# Nanobody recognition of a Streptomyces peptidoglycan binding-like domain

The site studied here, on a peptidoglycan binding-like domain-containing protein from *Streptomyces*, posed a problem of mixed chemistry. A binder had to cover nonpolar helical surface while accommodating nearby hydroxyl groups and positive charges. Every structure and every conclusion about binding below came from computational prediction, not measurement.

Target sequence: MTYRSHLAAVLTTVALVGGTLATAGPAQAAPNVPNISKGSGNRAGVLCVQRGVNNWAQRTGQGRPLVEDKLFGSKTEAWVKKFQRASRLSVDGIVGKNTGNSILDNLTNDGTWRSACYGYIPSTRR

Starting nanobody sequence: QVQLVESGGGSVQAGGSLRLSCAASGSLPSNYNLGWFRQAPGKEREGVAALHTFLGVEYYADSVKGRFTVSLDNAKNTVYLQMNSLKPEDTALYYCAADLRGRSLEEFLRDADYWGQGTQVTVSA

In silico complex, binder last:
């Protein structure tokens, strides 16, 4: 088996392949963002959660119920639970990677918001 | 491809004020981090104040909270550091820095991408 790894060096192909172009670029994955919940000090992440929940609520005829104030209080917790229930997630009011994925999905068609929020929201999105 | 130009440094007596400016130019994304670091002789460089240009969240080192204010003029891509109630301990070379990778402020404060040349702030007793 070891000899196969050395046989791959047969091709002295020139470095003309620039084709990958950083699909693994800066927006690849949020690095190790902790869960976001009531009282979180992650103000940017809380803003992003509030925006994503509002976008979902607006799309489903519920208006924009949250003030996007960067403060994860009781109202934000209650609406995260509503969002989780509608998204068939664990209804715990805690934004972990699964809820975070759904938050980012609700920011996808919102201009700069998805890219800006990517580093502040726990997720497995690329 | 990105240039950071600081200005506004100088000498001032304790209790005084200074305002630093940092103009960012070049190929700037729709969101990025801008901020101020400082380094006193013989000390490690430390983050002083920073903001995320799109999300508007701010960071301040504990040693400057209540005295320093960071702000952004989006039209000019210029970040300001208003320094009030200056102390001799604030004497340092102040650097503007940027992160264009859309990372968190926390990540930016650990490892910035782009640096200005620095501007000296000297606070005499």

Residues were numbered sequentially along each chain, without an antibody numbering scheme. Initially, the nanobody's CDR1 met the target's helical Thr112, Ser115 and Ala116. CDR2 covered a patch around target Cys48, Trp113 and Ala116 and reached Arg43, Ala44 and Lys70. Both CDR2 and CDR3 touched Tyr120, in a target loop. Each design introduced replacements into the baseline, the best nanobody so far, and was compared with it.

## The helical patch and Tyr120

The first design made the replacement Phe54→Leu in CDR2, where the ring had rested on target Thr112, Trp113 and Ala116. It appeared detrimental to predicted binding and was dropped. No reliable binding mode emerged. Leucine is also hydrophobic, so the broad, flat shape of the ring probably mattered.

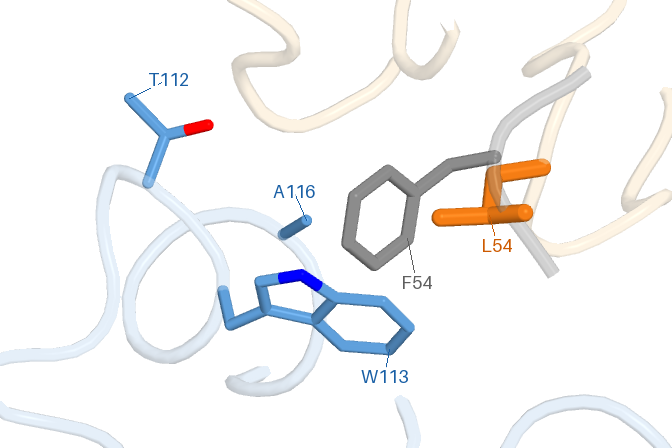
Phe54→Leu beside target Thr112, Trp113 and Ala116, with the old side chain gray, the new one orange and target residues blue. Dashes in these pictures mark polar contacts in a single prediction; the text follows the consensus of the predictions, so the two can differ.

The next design combined Gly56→Glu, at a CDR2 position without stable contact, and Leu105→Phe in CDR3, where leucine had a backbone hydrogen bond to target Tyr120. For this pair, the predicted binding verdict was favorable, and it became the baseline. Glu56 grazed target Lys70, Phe105 lay against Tyr120, and binder Asn33 and Arg103 gained hydrogen bonds to that tyrosine. Charge complementarity or aromatic packing could have helped, but their contributions were not separated.

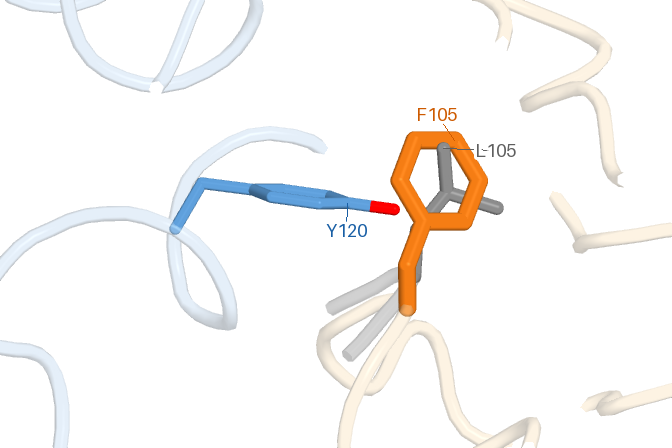
Leu105→Phe near target Tyr120, with the old binder superimposed on the new pose.

Leu55→Ile in CDR2 was paired with Asp111→Trp in CDR3. Leu55 had nestled among target Leu47, Cys48, Trp113, Ala116 and Tyr120, whereas Asp111 had no lasting contact. The computed call was far worse, and the baseline stood. The complex could not be modelled with confidence. Isoleucine branches closer to the backbone and may have fitted poorly, although the added tryptophan could also have been responsible.

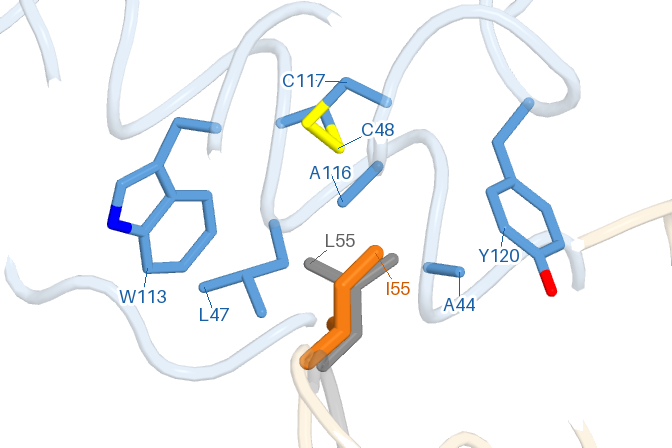
Leu55→Ile amid target Leu47, Cys48, Trp113, Ala116 and Tyr120.

Arg103→Tyr and Phe105→Ile altered two CDR3 residues that engaged target Tyr120, through a backbone hydrogen bond and packing, respectively. The pair appeared detrimental to modelled binding and was discarded. The nanobody shifted, with Tyr103 meeting target Gln28 and Ile105 forming a backbone hydrogen bond to Tyr120. These contacts apparently did not compensate for the old ones.

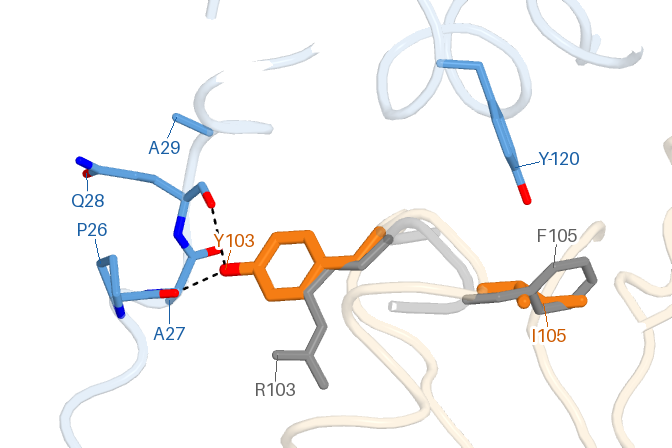
Arg103→Tyr and Phe105→Ile with target Gln28 and Tyr120, the old binder overlaid on the new pose.

## CDR1 and CDR2 along the helices

Ser30→Arg in CDR1 accompanied His52→Asn in CDR2. The serine had only brushed target Thr112, while the histidine lay against Ala116 and Tyr120. Here the predicted verdict was neutral, and the baseline was retained. In a shifted pose, Arg30 and Asn52 lightly touched Thr112 and Tyr120, respectively. Binder Asn31 lost its packing on Thr112 and Asn33 its hydrogen bond to Tyr120, suggesting that these contacts were dispensable in this setting.

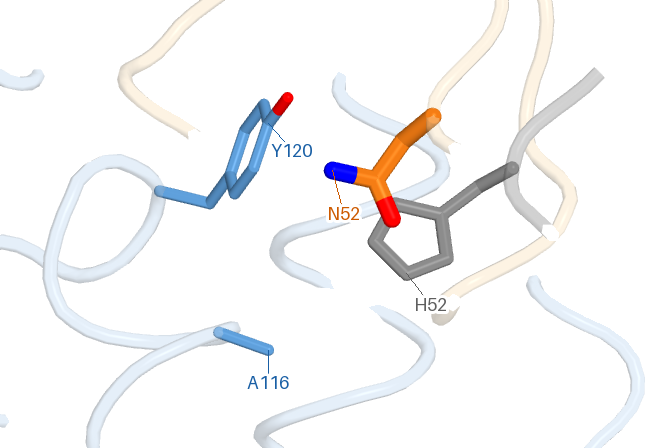
His52→Asn beside target Ala116 and Tyr120.

Ser30→Leu and Leu55→Trp enlarged both the residue skirting target Thr112 and the one seated between Leu47, Cys48, Trp113, Ala116 and Tyr120. The computed call was much worse, and neither was kept. No dependable pose was found. The bulky indole may have crowded the patch, though the design did not isolate that effect.

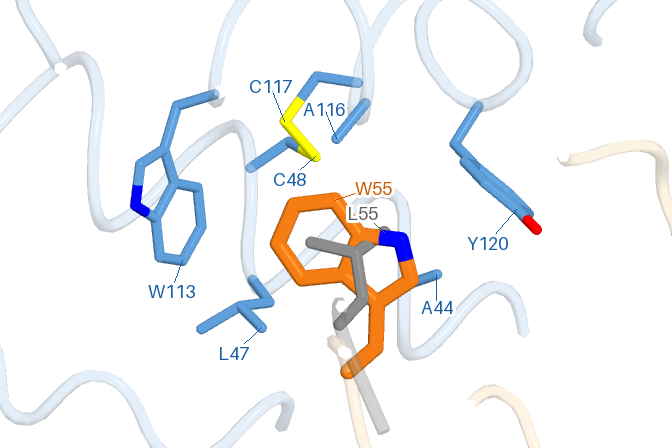
Leu55→Trp among target Leu47, Cys48, Trp113, Ala116 and Tyr120.

Ser30→Phe and Asn33→Leu replaced two polar CDR1 residues, one at the edge of target Thr112 and the other hydrogen-bonded to Tyr120. They appeared detrimental to predicted binding and were set aside. Phe30 packed against Thr112, but binder Asn31 and Phe54 lost that contact. Leu33, whose side chain cannot hydrogen-bond, scarcely reached Tyr120, and binder Ser104 lost its packing there. The added hydrophobic surface seemed to displace existing contacts.

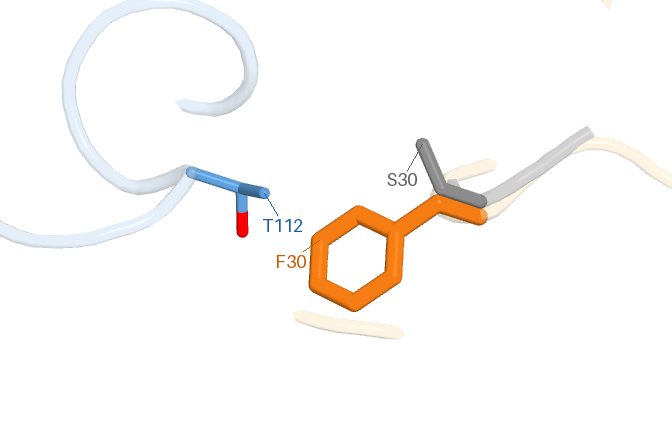
Ser30→Phe near target Thr112, with the old binder placed on the new pose.

Leu55→Tyr, made alone, changed the side chain bridging target Leu47, Cys48, Trp113, Ala116 and Tyr120. The modelled verdict was strongly unfavorable, so leucine stayed. No credible pose resulted, and this time the loss could be assigned to position 55. A rigid ring with a polar tip presumably did not fit the space that leucine filled.

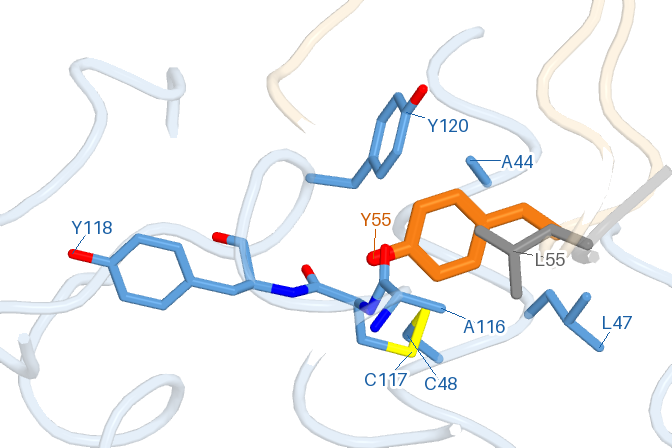
Leu55→Tyr near target Leu47, Cys48, Ala116 and Tyr120, with the variant overlaid on the earlier pose.

## CDR3 and the surroundings of Tyr120

Phe105→His exchanged the ring packed against target Tyr120 for a smaller, polar one. The predicted call was better, and this design became the baseline. His105 formed a backbone hydrogen bond to Tyr120, and binder Glu58 gained a salt bridge to target Arg43, although the Asn33 and Arg103 hydrogen bonds to Tyr120 disappeared. Leucine and isoleucine at 105 had also supported a backbone bond, so histidine's advantage may have lain in how it seated the nanobody as a whole.

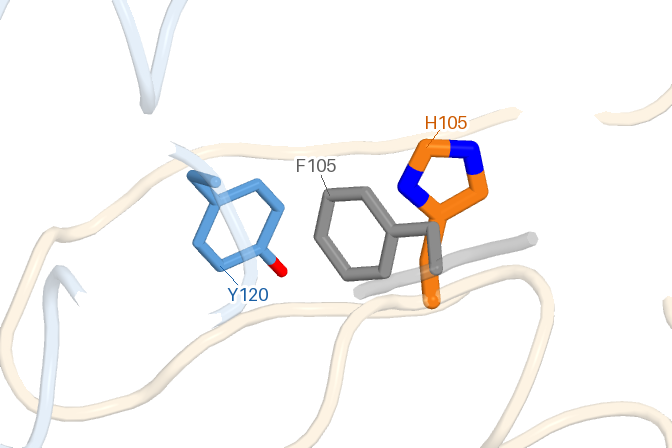
Phe105→His beside target Tyr120.

Gly102→Tyr added a large side chain at a CDR3 position with no persistent target contact. It appeared detrimental to computed binding and was not retained. The tyrosine found no steady partner, while binder Ser104 lost its packing on target Tyr120 and His105 its hydrogen bond. Glycine permits backbone angles that other residues resist, and it may have allowed the loop to present those two residues.

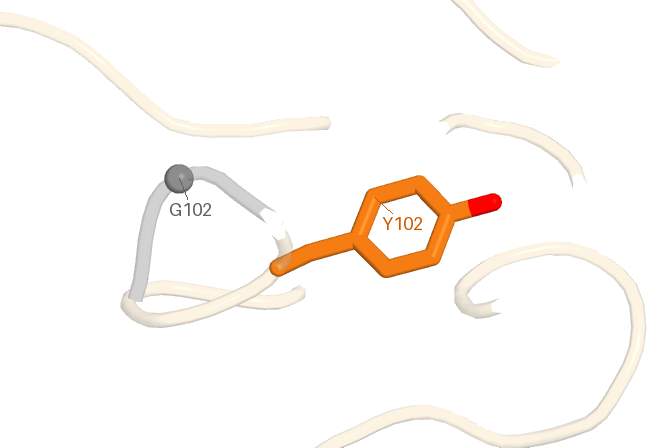
Gly102→Tyr, with the old binder superimposed on the new pose and no target residue near enough to draw.

His52→Asn was then combined with Arg110→Ala in CDR3. By now His52 only skimmed target Ala116 and Tyr120, and Arg110 had no stable contact. The predicted verdict was favorable, and both replacements entered the baseline. Neither new residue touched the target consistently. The pose moved, and binder Asn31 lost its hydrogen bond to target Ser115 and Leu55 its contact with Cys48. The contacts did not explain the gain, and neither replacement could be credited alone.

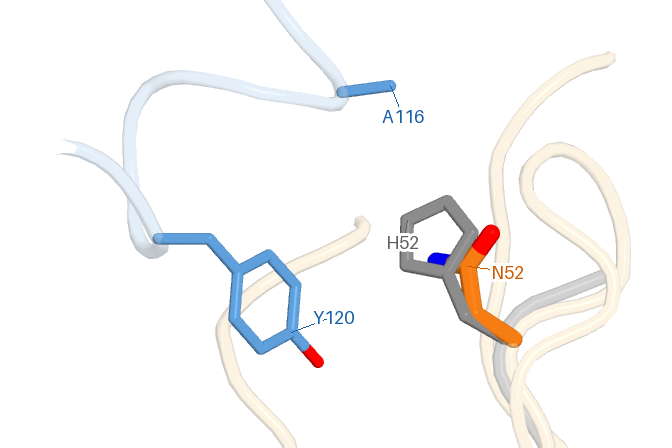
His52→Asn with target Ala116 and Tyr120.

Tyr59→Leu in CDR2 and His105→Phe changed two partners of target Tyr120, the first packing against it and the second making the backbone hydrogen bond. The computed call was worse, leaving the baseline unchanged. In the altered pose, Leu59 lost steady contact and Phe105 packed on Tyr120 without the bond. Binder Ser104 moved from Tyr120 to target Gly119, and Leu55 regained Cys48. A weaker hold on the tyrosine probably outweighed these gains.

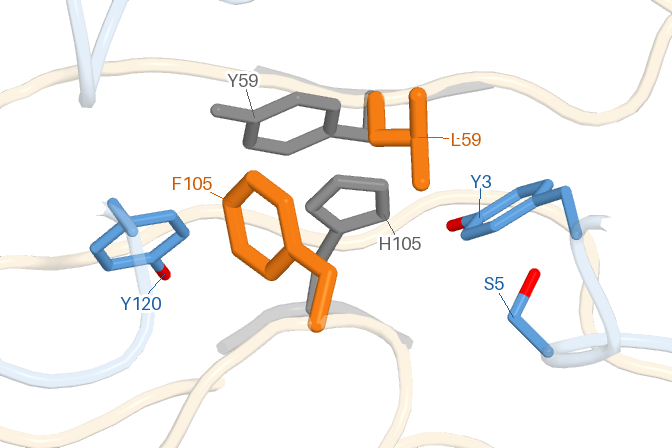
Tyr59→Leu and His105→Phe with target Tyr3, Ser5 and Tyr120, the old binder overlaid on the new pose.

## Across the three binding loops

Ser30→Ile and Leu55→Thr replaced a serine now hydrogen-bonded to target Thr112 and a leucine touching Leu47, Trp113, Ala116 and Tyr120. The pair appeared detrimental to predicted binding and was dropped. The nanobody adopted a different pose, with Ile30 on Thr112, Trp113 and Ala116, and Thr55 touching only Tyr120. Threonine was probably too short and polar to hold the patch, although Ile30 may also have driven the rearrangement.

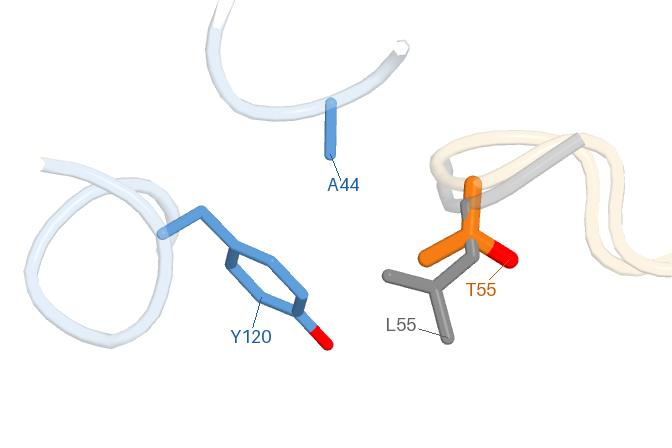
Leu55→Thr near target Ala44 and Tyr120, with the old binder placed on the new pose.

His105→Phe was also made alone, at the residue whose backbone hydrogen bond engaged target Tyr120. The modelled verdict was strongly unfavorable, and histidine remained. The pose shifted, leaving Phe105 only marginally on Tyr120. Binder Ser104 lost its packing there, and Glu58 lost its salt bridge to target Arg43. This mirrored the earlier reverse replacement, suggesting that position 105 influenced contacts well beyond its own.

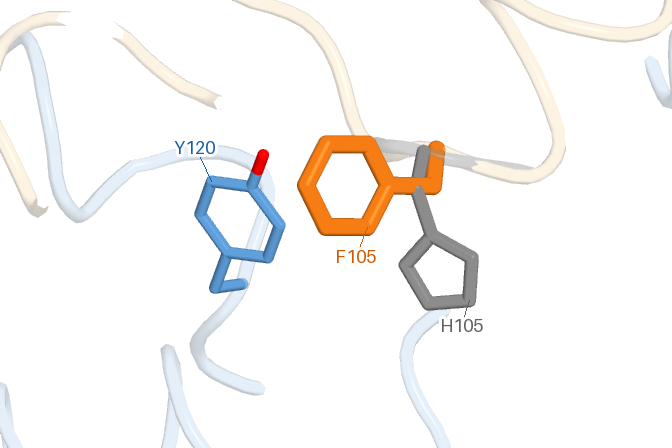
His105→Phe beside target Tyr120.

Leu55→Ile was paired with Val57→Ala in CDR2. Leu55 had covered target Leu47, Trp113, Ala116 and Tyr120, and Val57 had touched Ala44 and Lys70. The predicted call was far worse, and the baseline was kept. As the nanobody shifted, Ile55 met Ala44, Trp113 and Tyr120, while Ala57 met only Tyr120. The Glu58 salt bridge and the Ser104 and His105 contacts with Tyr120 were lost. Reshaping these two hydrophobic side chains apparently unseated the wider interface.

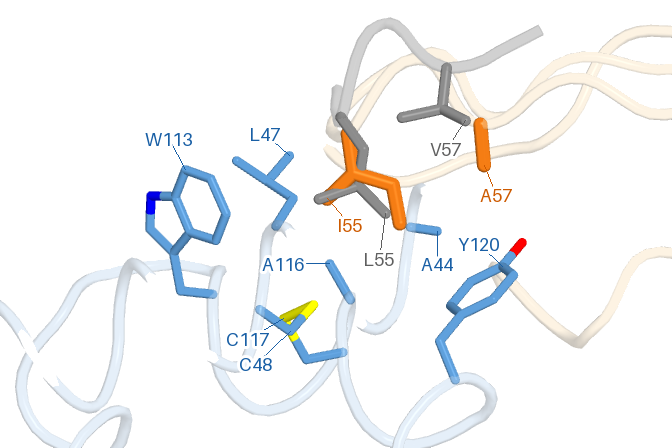
Leu55→Ile and Val57→Ala with target Ala44, Leu47, Trp113, Ala116 and Tyr120.

## Requirements of the site

The best design carried Gly56→Glu, Leu105→His, His52→Asn and Arg110→Ala. It was predicted to bind far better than the starting nanobody, with a confidently modelled interface.

Final nanobody sequence: QVQLVESGGGSVQAGGSLRLSCAASGSLPSNYNLGWFRQAPGKEREGVAALNTFLEVEYYADSVKGRFTVSLDNAKNTVYLQMNSLKPEDTALYYCAADLRGRSHEEFLADADYWGQGTQVTVSA

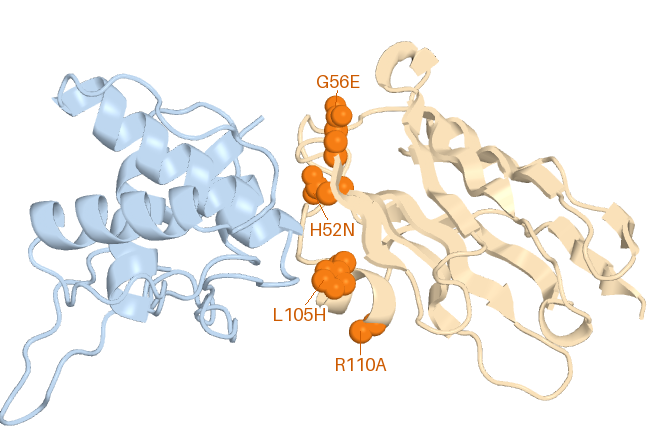
The whole final complex, with the target pale blue, the binder pale orange and side chains differing from the start shown as orange spheres.

The predictions favored a closely fitted hydrophobic core: an aromatic Phe54 on target Thr112, Trp113 and Ala116, and Leu55 on Leu47, Trp113, Ala116 and Tyr120. Beside it, binder Val57 covered Ala44 and Lys70, and acidic Glu58 paired with Arg43. Binder Tyr59, Ser104 and His105 gathered around target Tyr120, with histidine preferred to phenylalanine at 105. At the rim, small polar Ser30 and Asn31 met Thr112, while position 52 needed no steady contact.

The predictions argued against leucine at 54, tyrosine in place of Gly102, and replacing Leu55, since every design that did so fared worse, whether with an aromatic or a β-branched residue. Designs with hydrophobic residues at 30 also lost ground, although always alongside another replacement. Overall, the models favored preserving the core's shape and the polar contacts around it over adding hydrophobic bulk.